Biochemist: The target is an Hpt domain-containing protein from Celeribacter sp.: MINISSLKTLENEIGYEDFMEVATLFLSEMDEALEKLPQIKDAPAMGDTLHFLKGASLNLGLTEFSELCISGEHHAKLGQIDAIDSAKIAEVYTASRHCLTDYLSGIGNTD

The starting antibody Fv, numbered sequentially along each chain, is: VH: QVQLVQSGAEVKKPGASVKVSCKASGYDFKQRFLHWVRQAPGQGLEWMGEIFPEYGLINYNEKFKSRVTMTRDTSTSTVYMELSSLRSEDTAVYYCARDFFGVTMDLWGQGTTVTVSS VL: DIQMTQSPSSLSASVGDRVTITCRASQGFYRHVAWYQQKPGKAPKLLIYSASRLHTGVPSRFSGSGSGTDFTFTISSLQPEDIATYYCQQNSPTYVTFGQGTKLEIK

The predicted pose of the binder on its target:
Amino acid sequence: MINISSLKTLENEIGYEDFMEVATLFLSEMDEALEKLPQIKDAPAMGDTLHFLKGASLNLGLTEFSELCISGEHHAKLGQIDAIDSAKIAEVYTASRHCLTDYLSGIGNTD
Amino acid sequence: QVQLVQSGAEVKKPGASVKVSCKASGYDFKQRFLHWVRQAPGQGLEWMGEIFPEYGLINYNEKFKSRVTMTRDTSTSTVYMELSSLRSEDTAVYYCARDFFGVTMDLWGQGTTVTVSS
Amino acid sequence: DIQMTQSPSSLSASVGDRVTITCRASQGFYRHVAWYQQKPGKAPKLLIYSASRLHTGVPSRFSGSGSGTDFTFTISSLQPEDIATYYCQQNSPTYVTFGQGTKLEIK
């Protein structure tokens, strides 16, 4: 679901405070993009949105979700918007988001 | 040490191709996008595209899409950018740069000077 | 494509001066603005990300602000080592765009 090793490496590289700020920022932006996703009917607009979600999710170690974004972006570039399962994307995002927020809560409770 | 080390300077004739390498060390190479950015003499920075090494996922700047090929070799932690059908206006310093959360570029290679002259 | 218009194109100031550089986006949406310093013959160096966040190890005299389409970069007290060209950058879902650059010289 998520890549904890990648998250630890990134936190070590940029520091706890910067890591938490950027992670929180991207969760907020991904939430906004996911709310819009079911209503996007224009294939280029869908592709742009899925490209953003792919980039953010890969940087946060959301590996399963990023694979759906990659596949969806490919379909959008071919004009195949009907092949993109927005409900499945939202379902996997919700699960991935939960795993990530649990991880973030865990590092915040370290004595 | 975390670094990106690029291949050496190249001199090419118009119509030739050039392939620039960028070797990463000190971080998880496969899990970070790498960008290519060029800078013509006295000019600003121009984004050429990006690659995610684990999947070989690529996004090209449309301006270069017909002439640029980006590849990677995960066994050597190296990405490559090949620009074909070179013109004099392709004379530039070519940089690779590591992505930071899809927001910016936090680590840059030293640059590779490519000179295209008749 | 989003265009980033940076001004001024060149600037001359004295040590200790407050320096301000601006960057204007042609439109807003999904934007993160960064600021880079580039010294002659060197690669760019990240100073500021997400408009106002200082990158680790960057001196506190550097700052950024702005939202929407208008962004500013400020050096509160110019130092001799700040001679460089400065670039703004935005990242949108499908492409990256840089401003044209501001060359900073010291009088």

Structural biologist: Every structure and outcome here is computed, with designs judged at their predicted interface rather than measured.

Biochemist: Take VH Q31G, in CDR-H1. Any predicted binding benefit?

Structural biologist: The starting design has no reliable placement on the target, so Q31 has no dependable contacts. No benefit and no harm are predicted. Placement stays uncertain with glycine, and the starting design remains the template.

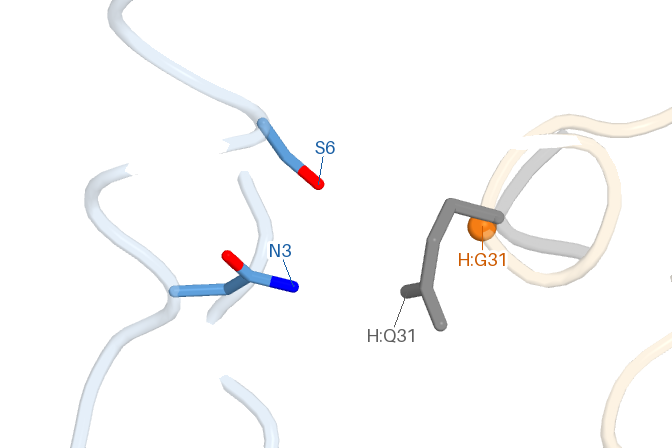
VH Q31G near target N3 and S6, with the old side chain gray, the new one orange and the target's residues blue. These views use one predicted model apiece and draw its polar contacts as dashes; the text counts only contacts that most of the models share.

Biochemist: VL T94I changes a CDR-L3 residue with no established partner. I claim mutant and template bind about equally. True or false?

Structural biologist: False; the mutant is predicted to bind better and becomes the template. The antibody now settles into a credible pose, with I94 grazing target D48 and H51. A larger nonpolar side chain may help seat the loop, though such light contact hardly explains the gain.

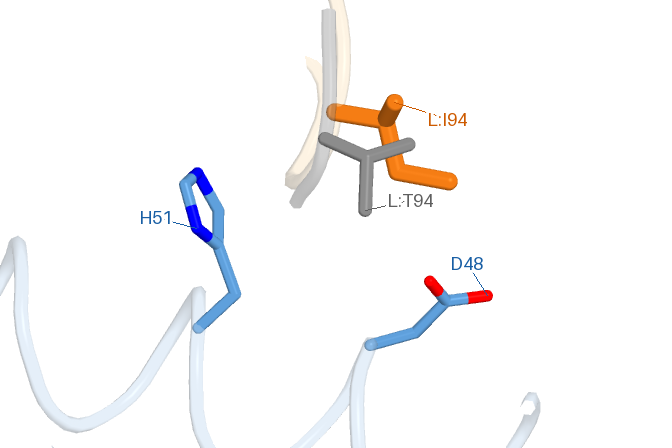
VL T94I with target D48 and H51.

Biochemist: VH V103R replaces a CDR-H3 valine resting against target F26. Keep or toss?

Structural biologist: Toss; predicted binding worsens sharply, and the pose becomes uncertain again. A long, charged side chain probably suits this hydrophobic patch poorly.

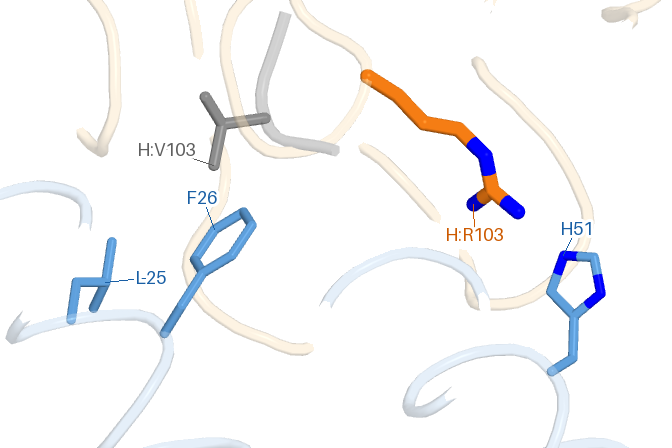
VH V103R overlaid on the template's pose, with target L25, F26 and H51.

Biochemist: Nearby, VH F101 nestles among target L10, V22, F26 and N59. Does the modelled binding benefit from F101I?

Structural biologist: No, it's a severe predicted liability, leaving no trustworthy pose. Isoleucine is hydrophobic too, but its shorter, branched shape presumably cannot span the surface the flat ring covers.

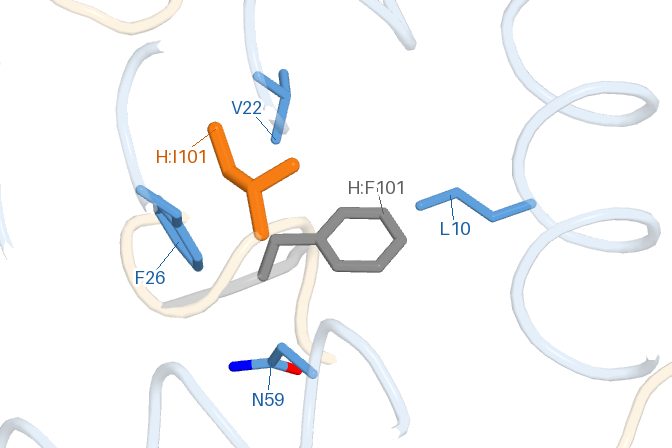
VH F101I overlaid on the template's pose, with target L10, V22, F26 and N59.

Biochemist: Pair VH V103R with VL H32L. The valine touches target F26, and the CDR-L1 histidine lies against target E29. Is it true that this mutant binds about as well as the template?

Structural biologist: False; it is predicted to bind far worse, with no dependable placement. V103R does that alone, so we learn only that H32L doesn't rescue it.

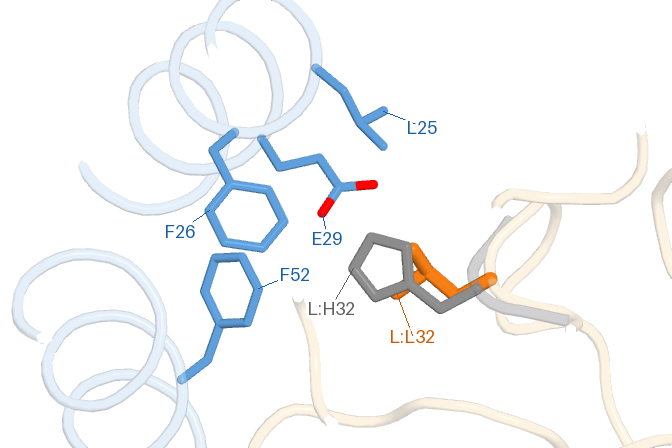
VL H32L overlaid on the template's pose, with target L25, F26, E29 and F52.

Biochemist: In CDR-H1, VH D28 brushes target S6, and VH R32 forms a salt bridge with target E13. Do we keep D28T with R32Y, or toss them?

Structural biologist: Keep; predicted binding improves, giving a new template. The pose shifts. T28 hydrogen-bonds to target E13 through both backbone and side chain, while Y32 bonds to that glutamate and lies against target L10 and I14. VH F33 gains target G55, VH F101 gains target I14 and F19, and VH D106 loses its unfavorable closeness to target E13. Neutral hydrogen-bond donors plus hydrophobic contact seem to outweigh the salt bridge, but neither replacement can be credited alone.

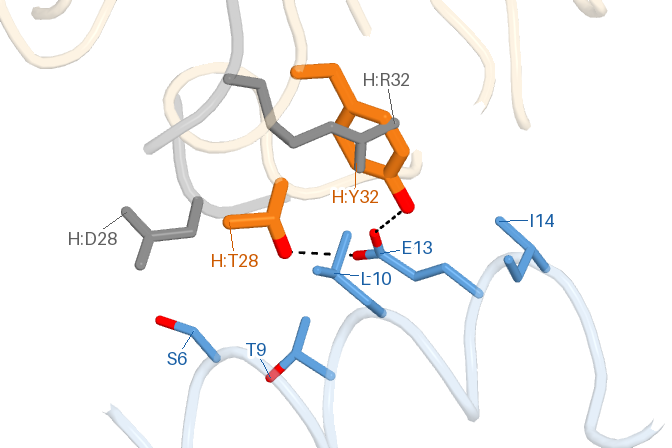
VH R32Y and D28T with target S6, T9, L10, E13 and I14.

Biochemist: Now combine VH Q31R, F100L and T104G with VL V96P. Q31 touches target S6, F100 covers target I14, D18 and V22, and the other two have no steady partner. Any benefit?

Structural biologist: Yes, a predicted benefit, and all four enter the template. R31 hydrogen-bonds to target S6 and the backbone of target L58. L100 retains only target I14, while G104 and P96 make no lasting contact. VH F101 gains a backbone hydrogen bond to target N59. Arginine's reach may help, as may reshaped loops, but the contributions can't be separated.

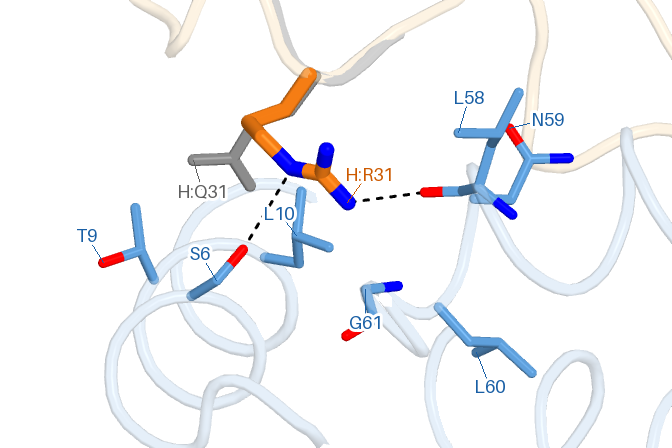
VH Q31R with target S6, L10, L58 and N59.

Biochemist: VL H32 now touches target F26 and E29 and hydrogen-bonds to the latter. Suppose I say H32R leaves binding about the same. True or false?

Structural biologist: False; the mutant is expected to bind worse, so histidine stays. Arginine keeps both neighbors, adds target F52 and forms a salt bridge with target E29. However, VH L57 loses target I70, and the VH F101 backbone bond disappears. The longer side chain may unsettle the fit elsewhere.

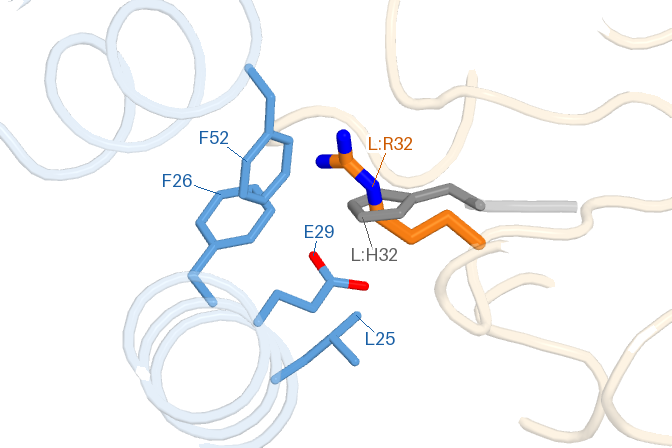
VL H32R with target L25, F26, E29 and F52.

Biochemist: In this template, VH V103 sits against target V22 and F26. Keep or toss V103R here?

Structural biologist: Toss; modelled binding falls steeply. Arginine stays against target V22 and forms a salt bridge with target E21, but gives up target F26. VH Y32 and L100 both lose target I14, and the VH F101 backbone bond goes. The charge pair apparently cannot repay the disturbed hydrophobic packing.

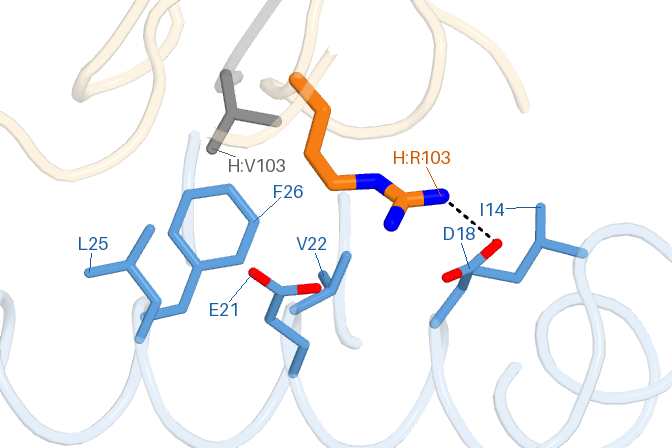
VH V103R with target E21, V22, L25 and F26.

Biochemist: VL H32N puts a smaller polar residue where histidine meets target F26 and E29. Does that help binding?

Structural biologist: No, it's a predicted liability. Asparagine makes no steady contact. VH V103 loses target F26, and backbone hydrogen bonds vanish from VH F101 to target N59 and from VL P93 to target H51. With both longer and smaller residues faring worse, histidine's size and shape seem to matter.

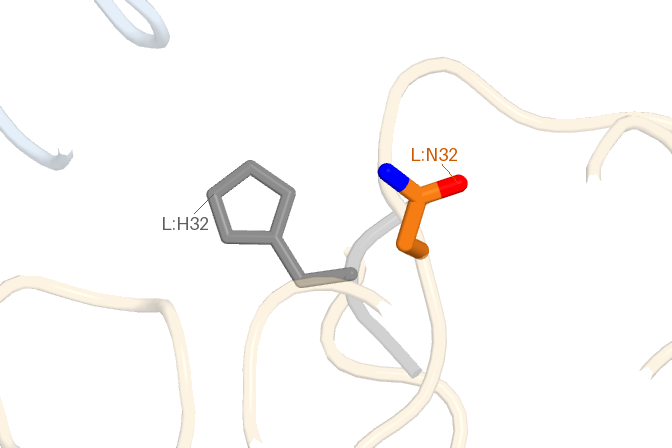
VL H32N with the template overlaid on the new pose, and no target residue close enough to draw.

Biochemist: Consider VH F52I and D99A with VL Y49L and I94L. VH F52 touches target L58, and D99 skims target N59. Framework Y49 hydrogen-bonds to target D18, and I94 leans on target D48. Mutant and template bind about equally: true or false?

Structural biologist: False; the prediction is weaker binding, so none is kept. I52 touches target K54 and L58, and L94 keeps target D48 while adding a backbone hydrogen bond to target H51. A99 and L49 have no steady partners. VH L100 and F101 gain contacts, but VH R31 loses its bond to target L58, and VH Y32 leaves target L10 and I14. Removing Y49's hydroxyl plausibly contributes, though no replacement is isolated.

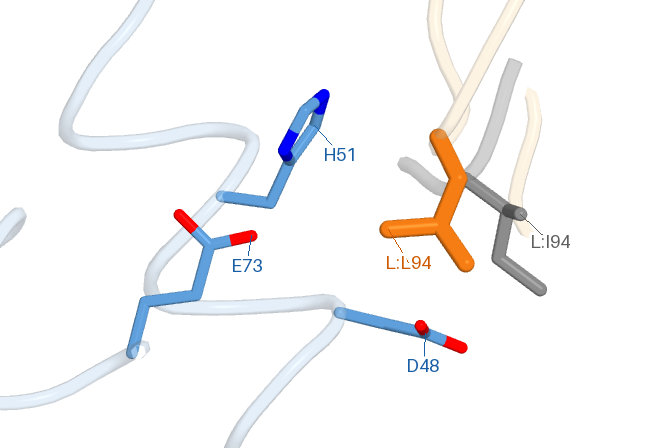
VL I94L with target D48, H51 and E73.

Biochemist: VH D99Y, in CDR-H3, replaces the aspartate that skims target N59. Keep or toss?

Structural biologist: Keep; binding is predicted to improve, and this becomes the template. Tyrosine also just grazes target N59, so the effect looks indirect. VH R31 gains a backbone hydrogen bond to that asparagine, VH L100 moves against it, and VH F101 reaches target L25. In exchange, R31 loses its bond to target S6, VH F33 loses target N59, and F101 loses target L10. The ring may brace the loops, or shedding a negative charge may suit this acidic target.

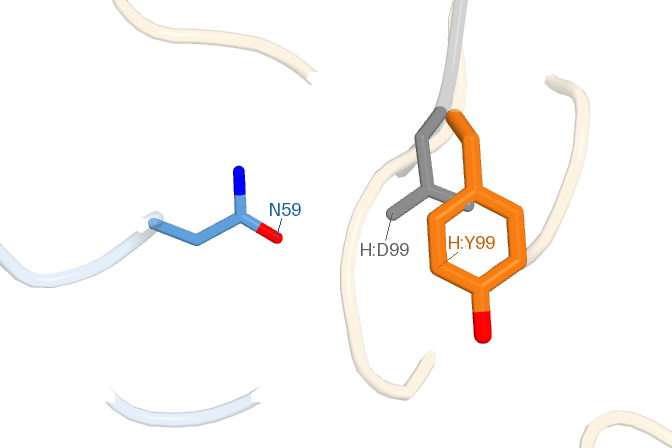
VH D99Y with target N59.

Biochemist: VH F101 now contacts target L25, F26, F52 and A56, with its backbone bonded to target N59. Is anything gained from F101T?

Structural biologist: No, predicted binding suffers, and phenylalanine stays. Threonine keeps the backbone bond, touches target G55 and A56, and adds hydrogen bonds to target N59 and the G55 backbone. But it abandons target L25, F26 and F52, while VL S50 loses its bond to target E21. Extra hydrogen bonds seem a poor substitute for filling that hydrophobic site.

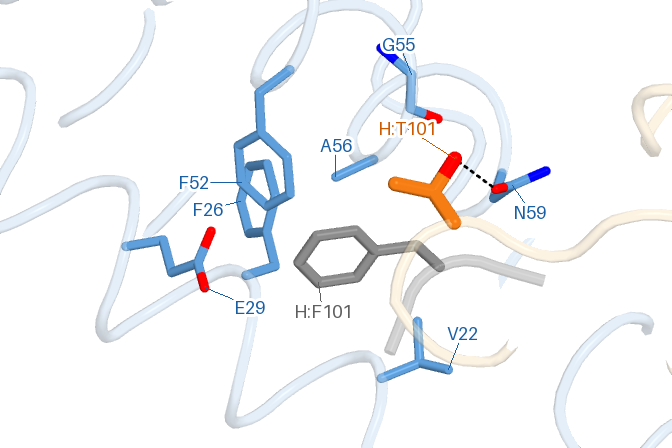
VH F101T with target F26, F52, G55, A56 and N59.

Biochemist: Take VH F52Y, L57I and F101I with VL I94V. The old residues touch target L58, target I70, that hydrophobic site and target D48, respectively. My claim is roughly equal binding. True or false?

Structural biologist: False; the mutant is predicted to bind much worse and is dropped. Y52 and I57 keep the same partners, while V94 only brushes target D48 and H51. I101 touches target F26, G55, A56 and N59 but misses target L25 and F52. VH R31 regains target S6 and VL H32 regains target F26, yet both VH backbone bonds to target N59 disappear. F101I is the likeliest cause, given its earlier effect alone, though the others may contribute.

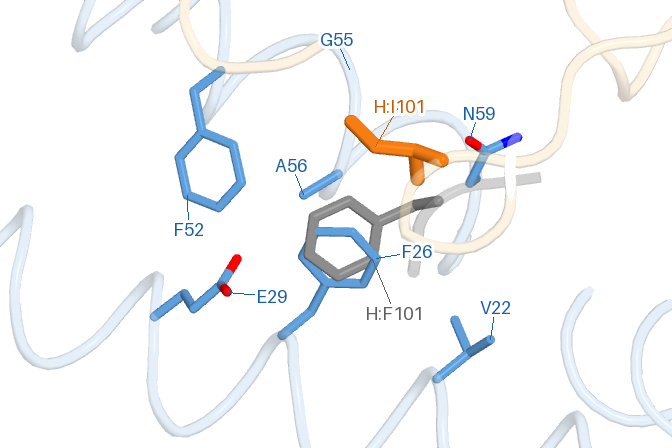
VH F101I with target F26, F52, G55, A56 and N59.

Biochemist: VH Y32 rests on target L10 and hydrogen-bonds to target E13. Is Y32E one to keep or toss?

Structural biologist: Toss; expected binding drops greatly. The pose shifts, and E32 merely grazes target T9. VH T28 loses both bonds to target E13, and VH R31 its bond to target L58. Salt bridges appear from VH R98 to target E13 and VL R53 to target D18, and VH V103 meets target I14, without compensating. Losing the ring and placing an acid beside target E13 probably dislodges CDR-H1.

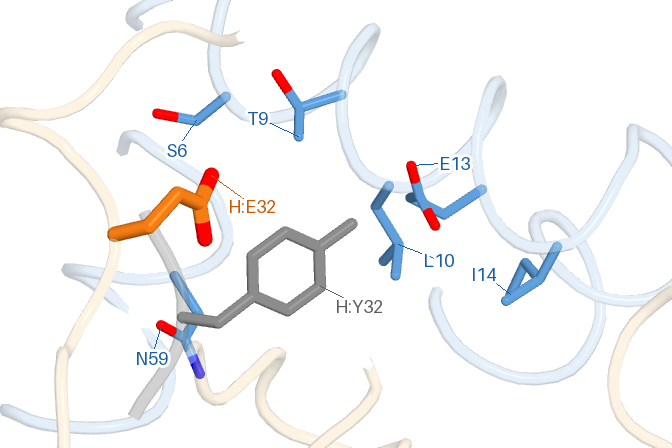
VH Y32E with target T9, L10, E13 and I14.

Biochemist: VH R31 bonds to the target L58 backbone and, through its own backbone, to target N59. VH F33 covers target G55 and L58. Any benefit from R31V with F33L?

Structural biologist: None; together they are a major predicted liability. V31 keeps the bond to target N59 and touches target L10, but cannot make arginine's side-chain bond. L33 only skims target N59. VH T28 gains target T9 and VL T56 bonds to target D18, while VL S50 loses target E21. Both smaller residues let go of target L58, a plausible cause, though their shares are unknown.

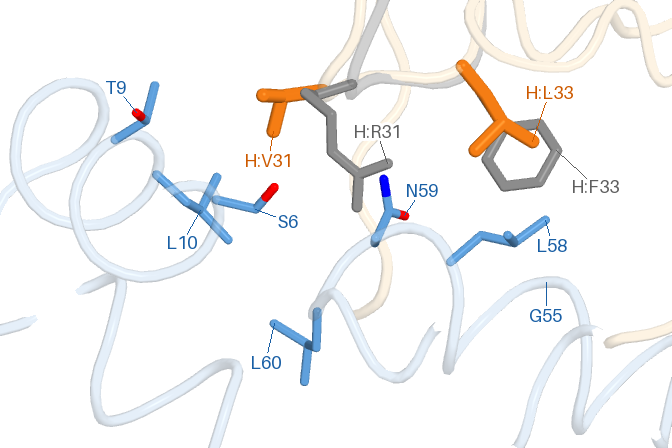
VH R31V and F33L with target L10, G55, L58 and N59.

Biochemist: Which design comes out best overall?

Structural biologist: The template carrying VH D28T, Q31R, R32Y, D99Y, F100L and T104G with VL T94I and V96P. It has a confidently modelled interface and is predicted to bind far better than the start: VH: QVQLVQSGAEVKKPGASVKVSCKASGYTFKRYFLHWVRQAPGQGLEWMGEIFPEYGLINYNEKFKSRVTMTRDTSTSTVYMELSSLRSEDTAVYYCARYLFGVGMDLWGQGTTVTVSS VL: DIQMTQSPSSLSASVGDRVTITCRASQGFYRHVAWYQQKPGKAPKLLIYSASRLHTGVPSRFSGSGSGTDFTFTISSLQPEDIATYYCQQNSPIYPTFGQGTKLEIK

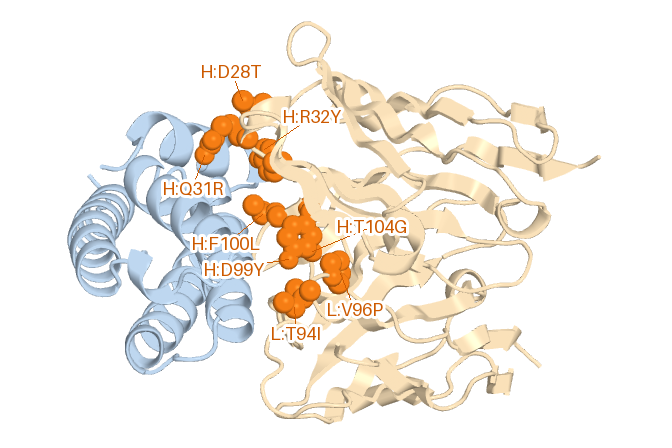
The whole final complex, with the target pale blue, the antibody pale orange and side chains that differ from the start as orange spheres.

Biochemist: So what does this target want from a binder?

Structural biologist: The predictions favor a hydrophobic center bordered by hydrogen bonds. At VH 101, they favor phenylalanine against target L25, F26, F52 and A56, beside nonpolar L100 and V103. VH F33, F52, Y55 and L57 cover the target surface around G55, L58 and I70. Tyrosine at VH 99 and isoleucine at VL 94 help despite modest contact.

Around the border, they favor neutral donors at VH 28 and 32 for target E13, a long donor at VH 31 for the target L58 backbone, and backbone bonds from VH 31 and 101 to target N59. VL H32, Y49 and S50 bond to target E29, D18 and E21, respectively.

They disfavor smaller residues at VH 101, an acid at VH 32, and arginine at VH 103 or VL 32. Although the target is acidic, a new salt bridge is not predicted to pay when it costs packing and backbone bonds.